# Editing a minibinder against a PqqD family protein

The surface covered on the target, a PqqD family protein from an Omnitrophica bacterium, comprised an exposed strand edge, a hydrophobic patch between helices, a charged loop and the face of a small sheet. The 65-residue binder paired its first strand with that edge and laid its helices against the sheet. All structures and binding effects described here were computed, and none was measured at the bench.

Target sequence: MMMKKTMVLHKNPEMVTRVLGDETLLLPIYKRADEIKCIYSLNKVASEVWKMINSKRILSEIKKLILKKFDTTKKEVDKEMQKFLKDLRRIKAIK

Starting binder: MIKIYEKIYDGEDENKYPMAIRNEDGSVRFAYANPEEMTDEERQENIETLENLSEEELREFLKFL

Each candidate was made from, and compared with, the best design so far, called the incumbent.

## Candidate 1: p.Lys7Ile + p.Glu55Asp

Lys7, on the binder's first strand, lay against target Cys38 and Tyr40, while Glu55, on its second helix, touched target Leu20. The edits were predicted to be tolerated, without gain, and were not kept. Both new residues preserved those contacts, and Asp55 added a salt bridge to target Arg18, with no evident net benefit.

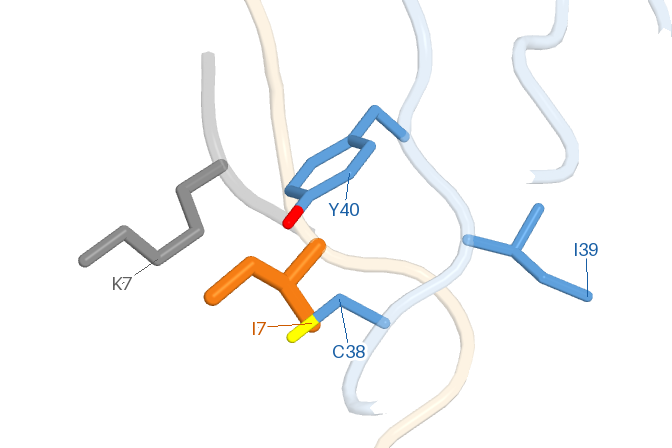
The p.Lys7Ile edit, with the old side chain gray, the new one orange, and target Cys38, Ile39 and Tyr40 blue. The close-ups each come from a single predicted structure, whose polar contacts are dashed; the text follows the consensus of the predictions, so the two can differ.

## Candidate 2: p.Lys7Arg

Arginine replaced the same binder lysine over target Cys38 and Tyr40. Predicted affinity hardly moved, so the starting design stayed. Arg7 only grazed target Cys38 and Ile39, suggesting that snug packing by this side chain was dispensable.

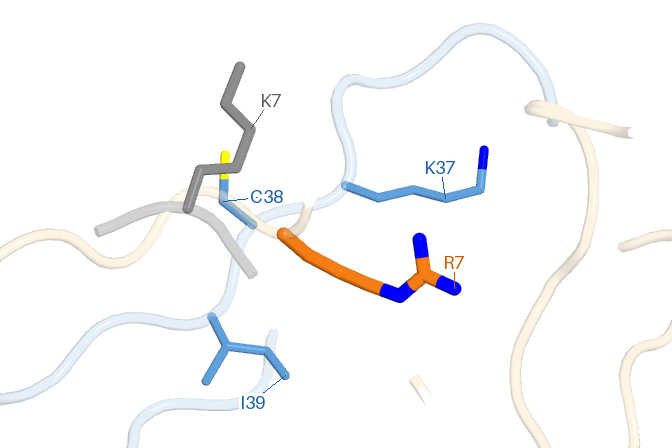
The p.Lys7Arg edit near target Lys37, Cys38 and Ile39, with the old binder superposed on the new pose.

## Candidate 3: p.Leu50Met + p.Leu53Arg

Binder Leu50, in the first helix, and Leu53, in the following loop, both hydrogen-bonded through their backbones to target Arg18. This candidate was predicted to bind more weakly and was dropped. It could not be placed reliably on the target, so contacts offered no explanation, and repulsion between the arginines remained a guess.

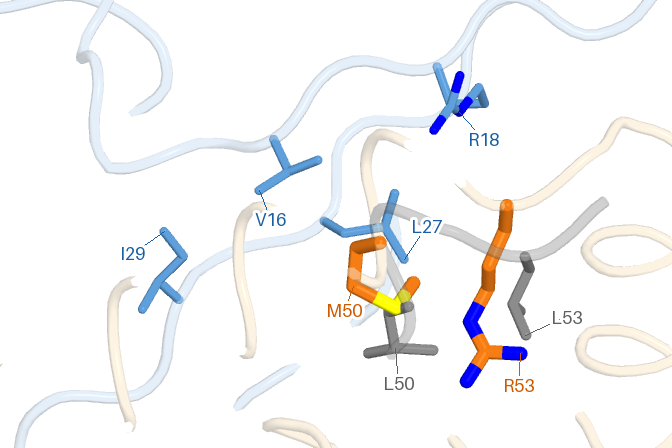
The p.Leu50Met + p.Leu53Arg edits with target Val16, Arg18, Leu27 and Ile29.

## Candidate 4: p.Ile2Leu + p.Ile47Lys

Near the binder's N-terminus, Ile2 merely brushed target Glu76 and Glu80, and in its first helix Ile47 rested on target Ile29. Together the edits were expected to enhance affinity greatly, and this became the incumbent.

Leu2 settled among target Val45, Ala46, Val49, Glu80 and Phe84, its backbone hydrogen-bonding to that glutamate. Lys47 lay along target Val16 and Ile29 and bonded to the backbone of target Pro13. Binder Pro35 and Glu36 also engaged the target's charged loop. Burying leucine plausibly helped, as might lysine's combination of a greasy stem and a polar tip, but their shares could not be separated.

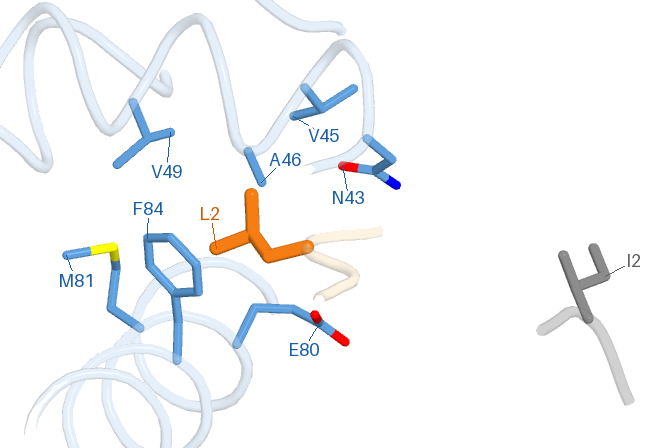
The p.Ile2Leu edit among target Val45, Ala46, Val49, Glu80 and Phe84, with the old binder superposed on the new pose.

## Candidate 5: p.Glu55Lys

This edit reversed the charge of a binder residue that leaned on target Leu20. It was predicted to be severely damaging and was discarded. Lys55 found no lasting partner, and the binder's Pro35 and Glu36 lost their packing on target Arg32. Since aspartate here had reached target Arg18, a positive charge probably sat badly near that arginine.

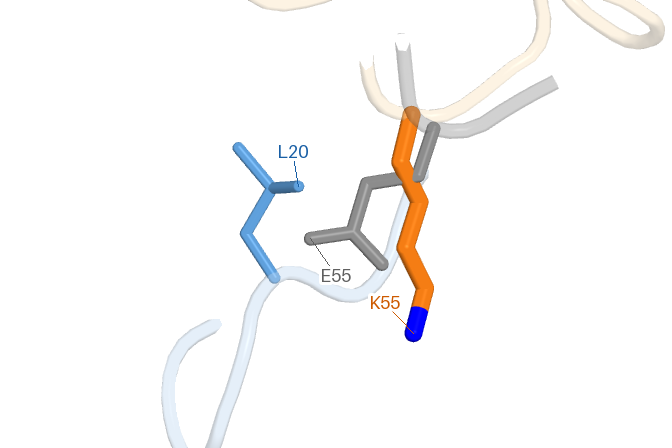
The p.Glu55Lys edit beside target Leu20.

## Candidate 6: p.Pro35Tyr

Pro35, in a binder loop, nestled against target Lys31, Arg32 and Ala33. Tyrosine was expected to hurt, and proline stayed. Tyr35 touched target Tyr30 and Lys31 and hydrogen-bonded to the former's backbone, but neighboring binder Glu36 lost its hold on target Arg32 and Ala33. Proline's rigid ring may have held the loop in a shape that served both residues.

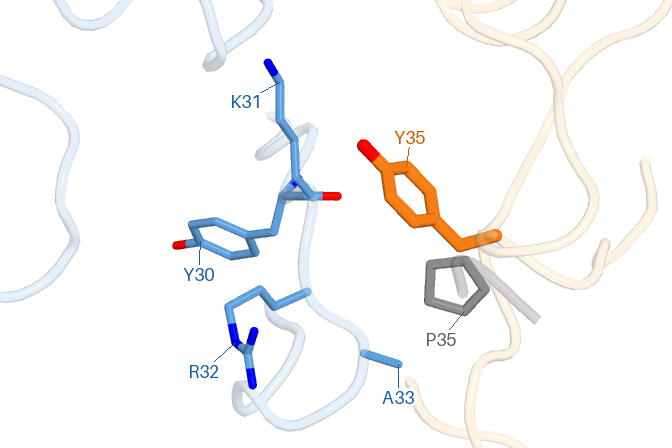
The p.Pro35Tyr edit against target Tyr30, Lys31, Arg32 and Ala33.

## Candidate 7: p.Met1Val + p.Arg43Glu

Binder Met1 touched target Val45 and Glu80, with backbone hydrogen bonds to target Asn43 and Glu80. Arg43, in the binder's first helix, met target Lys31. Much weaker binding was predicted, and the incumbent stood.

Val1 kept only a glancing contact with target Val45. Glu43 gained packing on target Tyr30 and a bond to the backbone of target Lys31, yet binder Glu36 again let go of that loop. Either the loosened terminus or the disturbed loop could have been responsible.

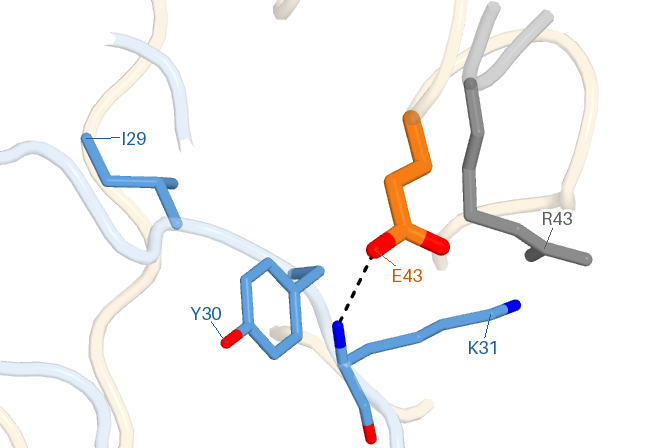
The p.Arg43Glu edit near target Ile29, Tyr30 and Lys31.

## Candidate 8: p.Pro35Ile + p.Lys47Gln

Binder Pro35 sat on the target's charged loop, while binder Lys47 engaged target Pro13, Val16 and Ile29. The pair was expected to reduce affinity and was set aside. Gln47 reproduced the lysine's contacts, and Ile35 kept the proline's while adding target Tyr30. Binder Glu36, however, lost target Arg32 and Ala33 once more, hinting at loop geometry, although removing the lysine's charge might also have mattered.

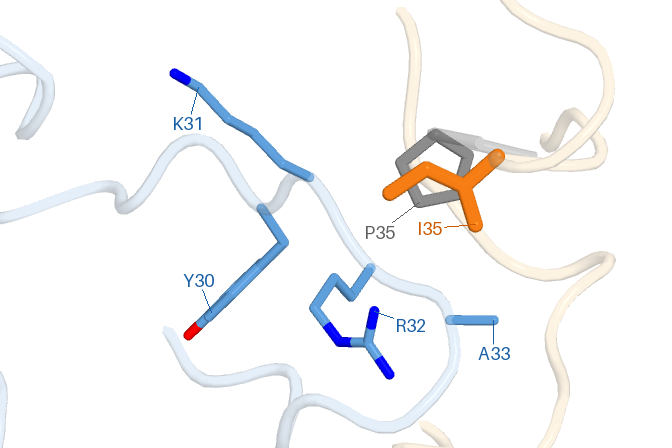
The p.Pro35Ile edit alongside target Tyr30, Lys31, Arg32 and Ala33.

## Candidate 9: p.Gly11Ser

Gly11, in the loop after the binder's first strand, had no persistent target contact in the incumbent. The serine version was predicted to bind more tightly and was carried forward. Ser11 restored a main-chain hydrogen bond to target Lys37 that had vanished in candidate 4. Elsewhere, binder Lys47 gained a salt bridge to target Glu14, and binder Phe61 reached target Ile39. Being less flexible than glycine, serine may have steadied the loop.

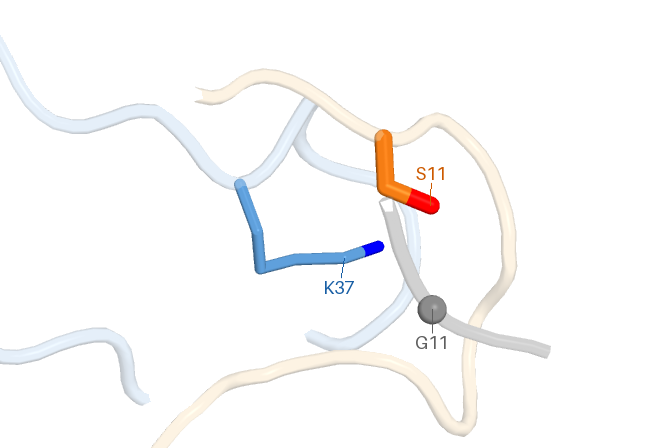
The p.Gly11Ser edit by target Lys37, with the old binder superposed on the new pose.

## Candidate 10: p.Ile8Lys + p.Lys16Glu

Ile8, in the binder's first strand, both paired with and packed against target Ile39, while binder loop residue Lys16 skimmed target Lys37. The combination was predicted to be neutral and was not adopted. Lys8 moved onto target Cys38, and the backbone of Glu16 bonded to target Lys37. Binder Glu6 took over target Cys38 and Tyr40 from binder Lys7, as though the strand had slipped into a comparably good register.

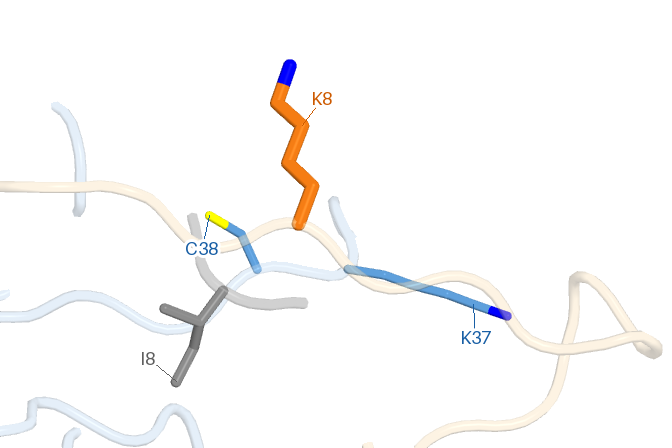
The p.Ile8Lys edit near target Lys37 and Cys38, with the old binder superposed on the new pose.

## Candidate 11: p.Met1Lys + p.Leu58Ser

By now binder Met1 scarcely reached target Glu80, whereas Leu58, in the binder's second helix, covered target Arg18, Leu20 and Leu25. These edits were expected to reduce affinity sharply, and neither was retained. Lys1 made a backbone hydrogen bond to target Asn43, but Ser58 touched only target Leu20. A small polar residue over a hydrophobic sheet face seemed the likelier cause, though it was not tested alone.

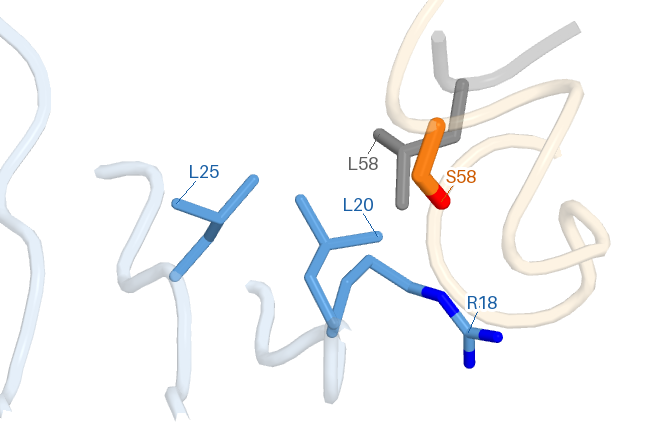
The p.Leu58Ser edit over target Arg18, Leu20 and Leu25.

## Candidate 12: p.Lys7Tyr + p.Asn46His

Binder Lys7 still rested on target Cys38 and Tyr40, and Asn46, in the binder's first helix, just brushed target Ile29. The two edits were predicted to be advantageous, giving a new incumbent.

Tyr7 lay against target Ser41 and took over the backbone pairing with target Ile39 from binder Ile8, while binder Glu6 moved onto target Cys38 and Tyr40. The strand had apparently shifted by one residue, perhaps supported by tyrosine's liking for strands. His46 remained peripheral, but a similar slip had brought no gain in candidate 10, and neither edit could take sole credit.

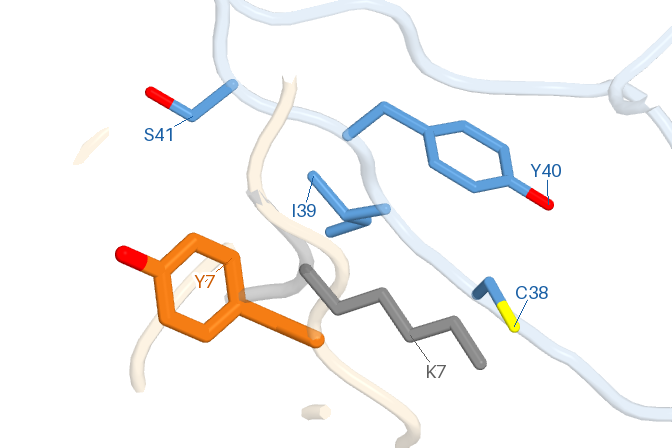
The p.Lys7Tyr edit along target Cys38, Ile39, Tyr40 and Ser41.

## Candidate 13: p.Lys3Val

Just ahead of the binder's first strand, Lys3 held target Asn43 through packing and backbone hydrogen bonds. Valine was expected to leave affinity about the same, and the incumbent remained. Val3 kept all those interactions, as suited a position working mainly through its backbone. Binder Asp10 lost contacts with target Ile36 and Lys37, while binder Glu6 gained a salt bridge to target Arg90.

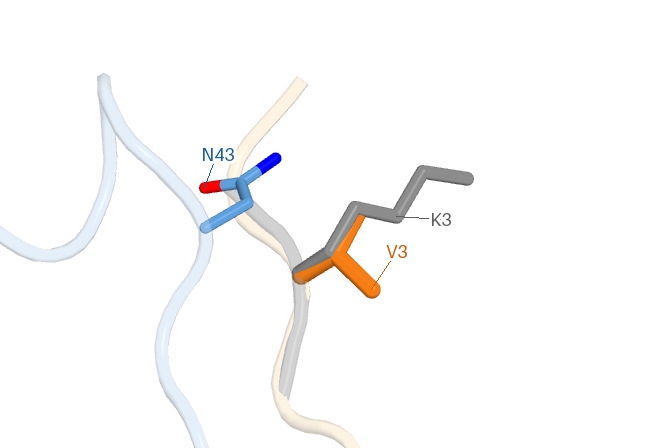
The p.Lys3Val edit next to target Asn43.

## Candidate 14: p.Pro35Ala + p.Glu55Gln

Binder Pro35 touched target Lys31, Arg32 and Ala33, and binder Glu55 touched target Leu20. Changing both was expected to hurt badly, so the candidate was dropped. Ala35 reached only target Ala33, while Gln55 kept its packing but carried no charge. Both losses echoed earlier results at these positions, and either could have contributed.

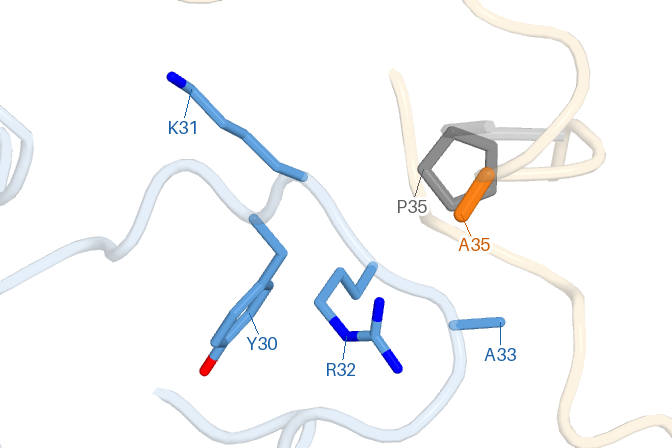
The p.Pro35Ala edit facing target Tyr30, Lys31, Arg32 and Ala33.

## Candidate 15: p.His46Val

Binder His46 made only a marginal contact with target Ile29. With valine there, the design was predicted to bind far more weakly, and histidine stayed. Val46 had no stable partner on the target. Binder Asp10 lost contacts too, but that had been tolerated in candidate 13, so the interface did not explain the size of the effect. Beta-branched valine may have unsettled the helix.

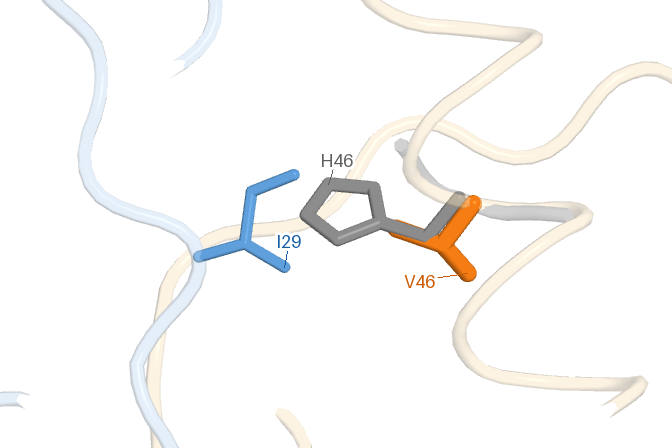
The p.His46Val edit near target Ile29.

## Candidate 16: p.Ile8Pro + p.Ala31Lys

Binder Ile8 now lay on target Ile36 and Cys38, while Ala31, in the binder's third strand, had no regular target contact. The edits were predicted to be tolerated but offered no advantage and were not kept. Pro8 touched target Cys38, and the binder's new Lys31 stayed unengaged. Proline lacks an amide hydrogen and was perhaps acceptable because position 8 no longer paired with target Ile39.

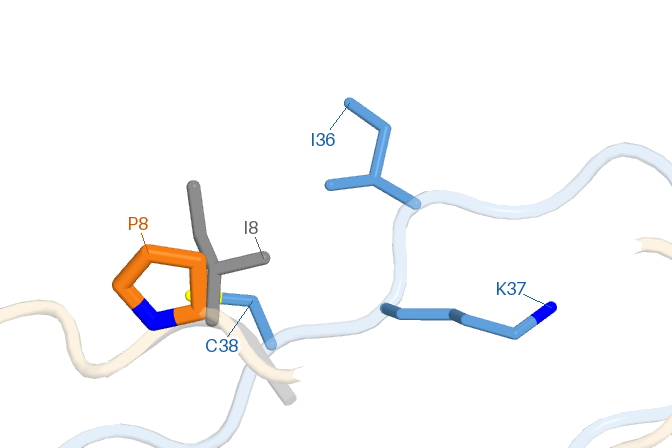
The p.Ile8Pro edit beside target Ile36, Lys37 and Cys38.

## What this target wants from a binder

The best design was candidate 12, carrying p.Ile2Leu + p.Lys7Tyr + p.Gly11Ser + p.Asn46His + p.Ile47Lys. It was predicted to bind far more tightly than the start, with a confidently modelled interface.

Final binder: MLKIYEYIYDSEDENKYPMAIRNEDGSVRFAYANPEEMTDEERQEHKETLENLSEEELREFLKFL

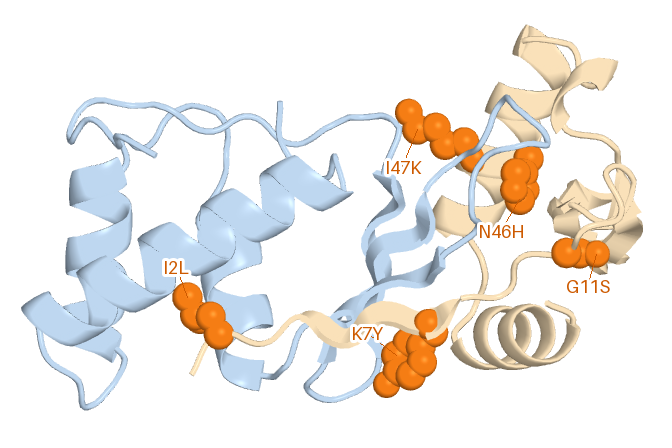
The final complex, with the target pale blue, the binder pale orange and the side chains changed from the start as orange spheres.

The predictions favored backbone pairing of binder positions 3, 5, 7 and 9 with target Asn43, Ser41, Ile39 and Lys37, with latitude in the side chains at 3, 7 and 8. They favored hydrophobic anchors on either side: binder Leu2 and Ile4 around target Phe84, and binder Leu58 and Leu62 over target Leu20 and Leu25. The preferred binder also had proline at 35, with Glu36 against the charged loop, an acidic residue at 55, and lysine at 47 reaching the backbone of target Pro13. Its Ser11 and His46 were favored despite little or no direct contact in the final model.

The binder changes that the predictions argued against were lysine at 55, valine at 46 and replacement of Pro35. On the weaker evidence of paired edits, they also disfavored serine at 58, glutamate at 43 and replacing the leucines at 50 and 53 beside target Arg18.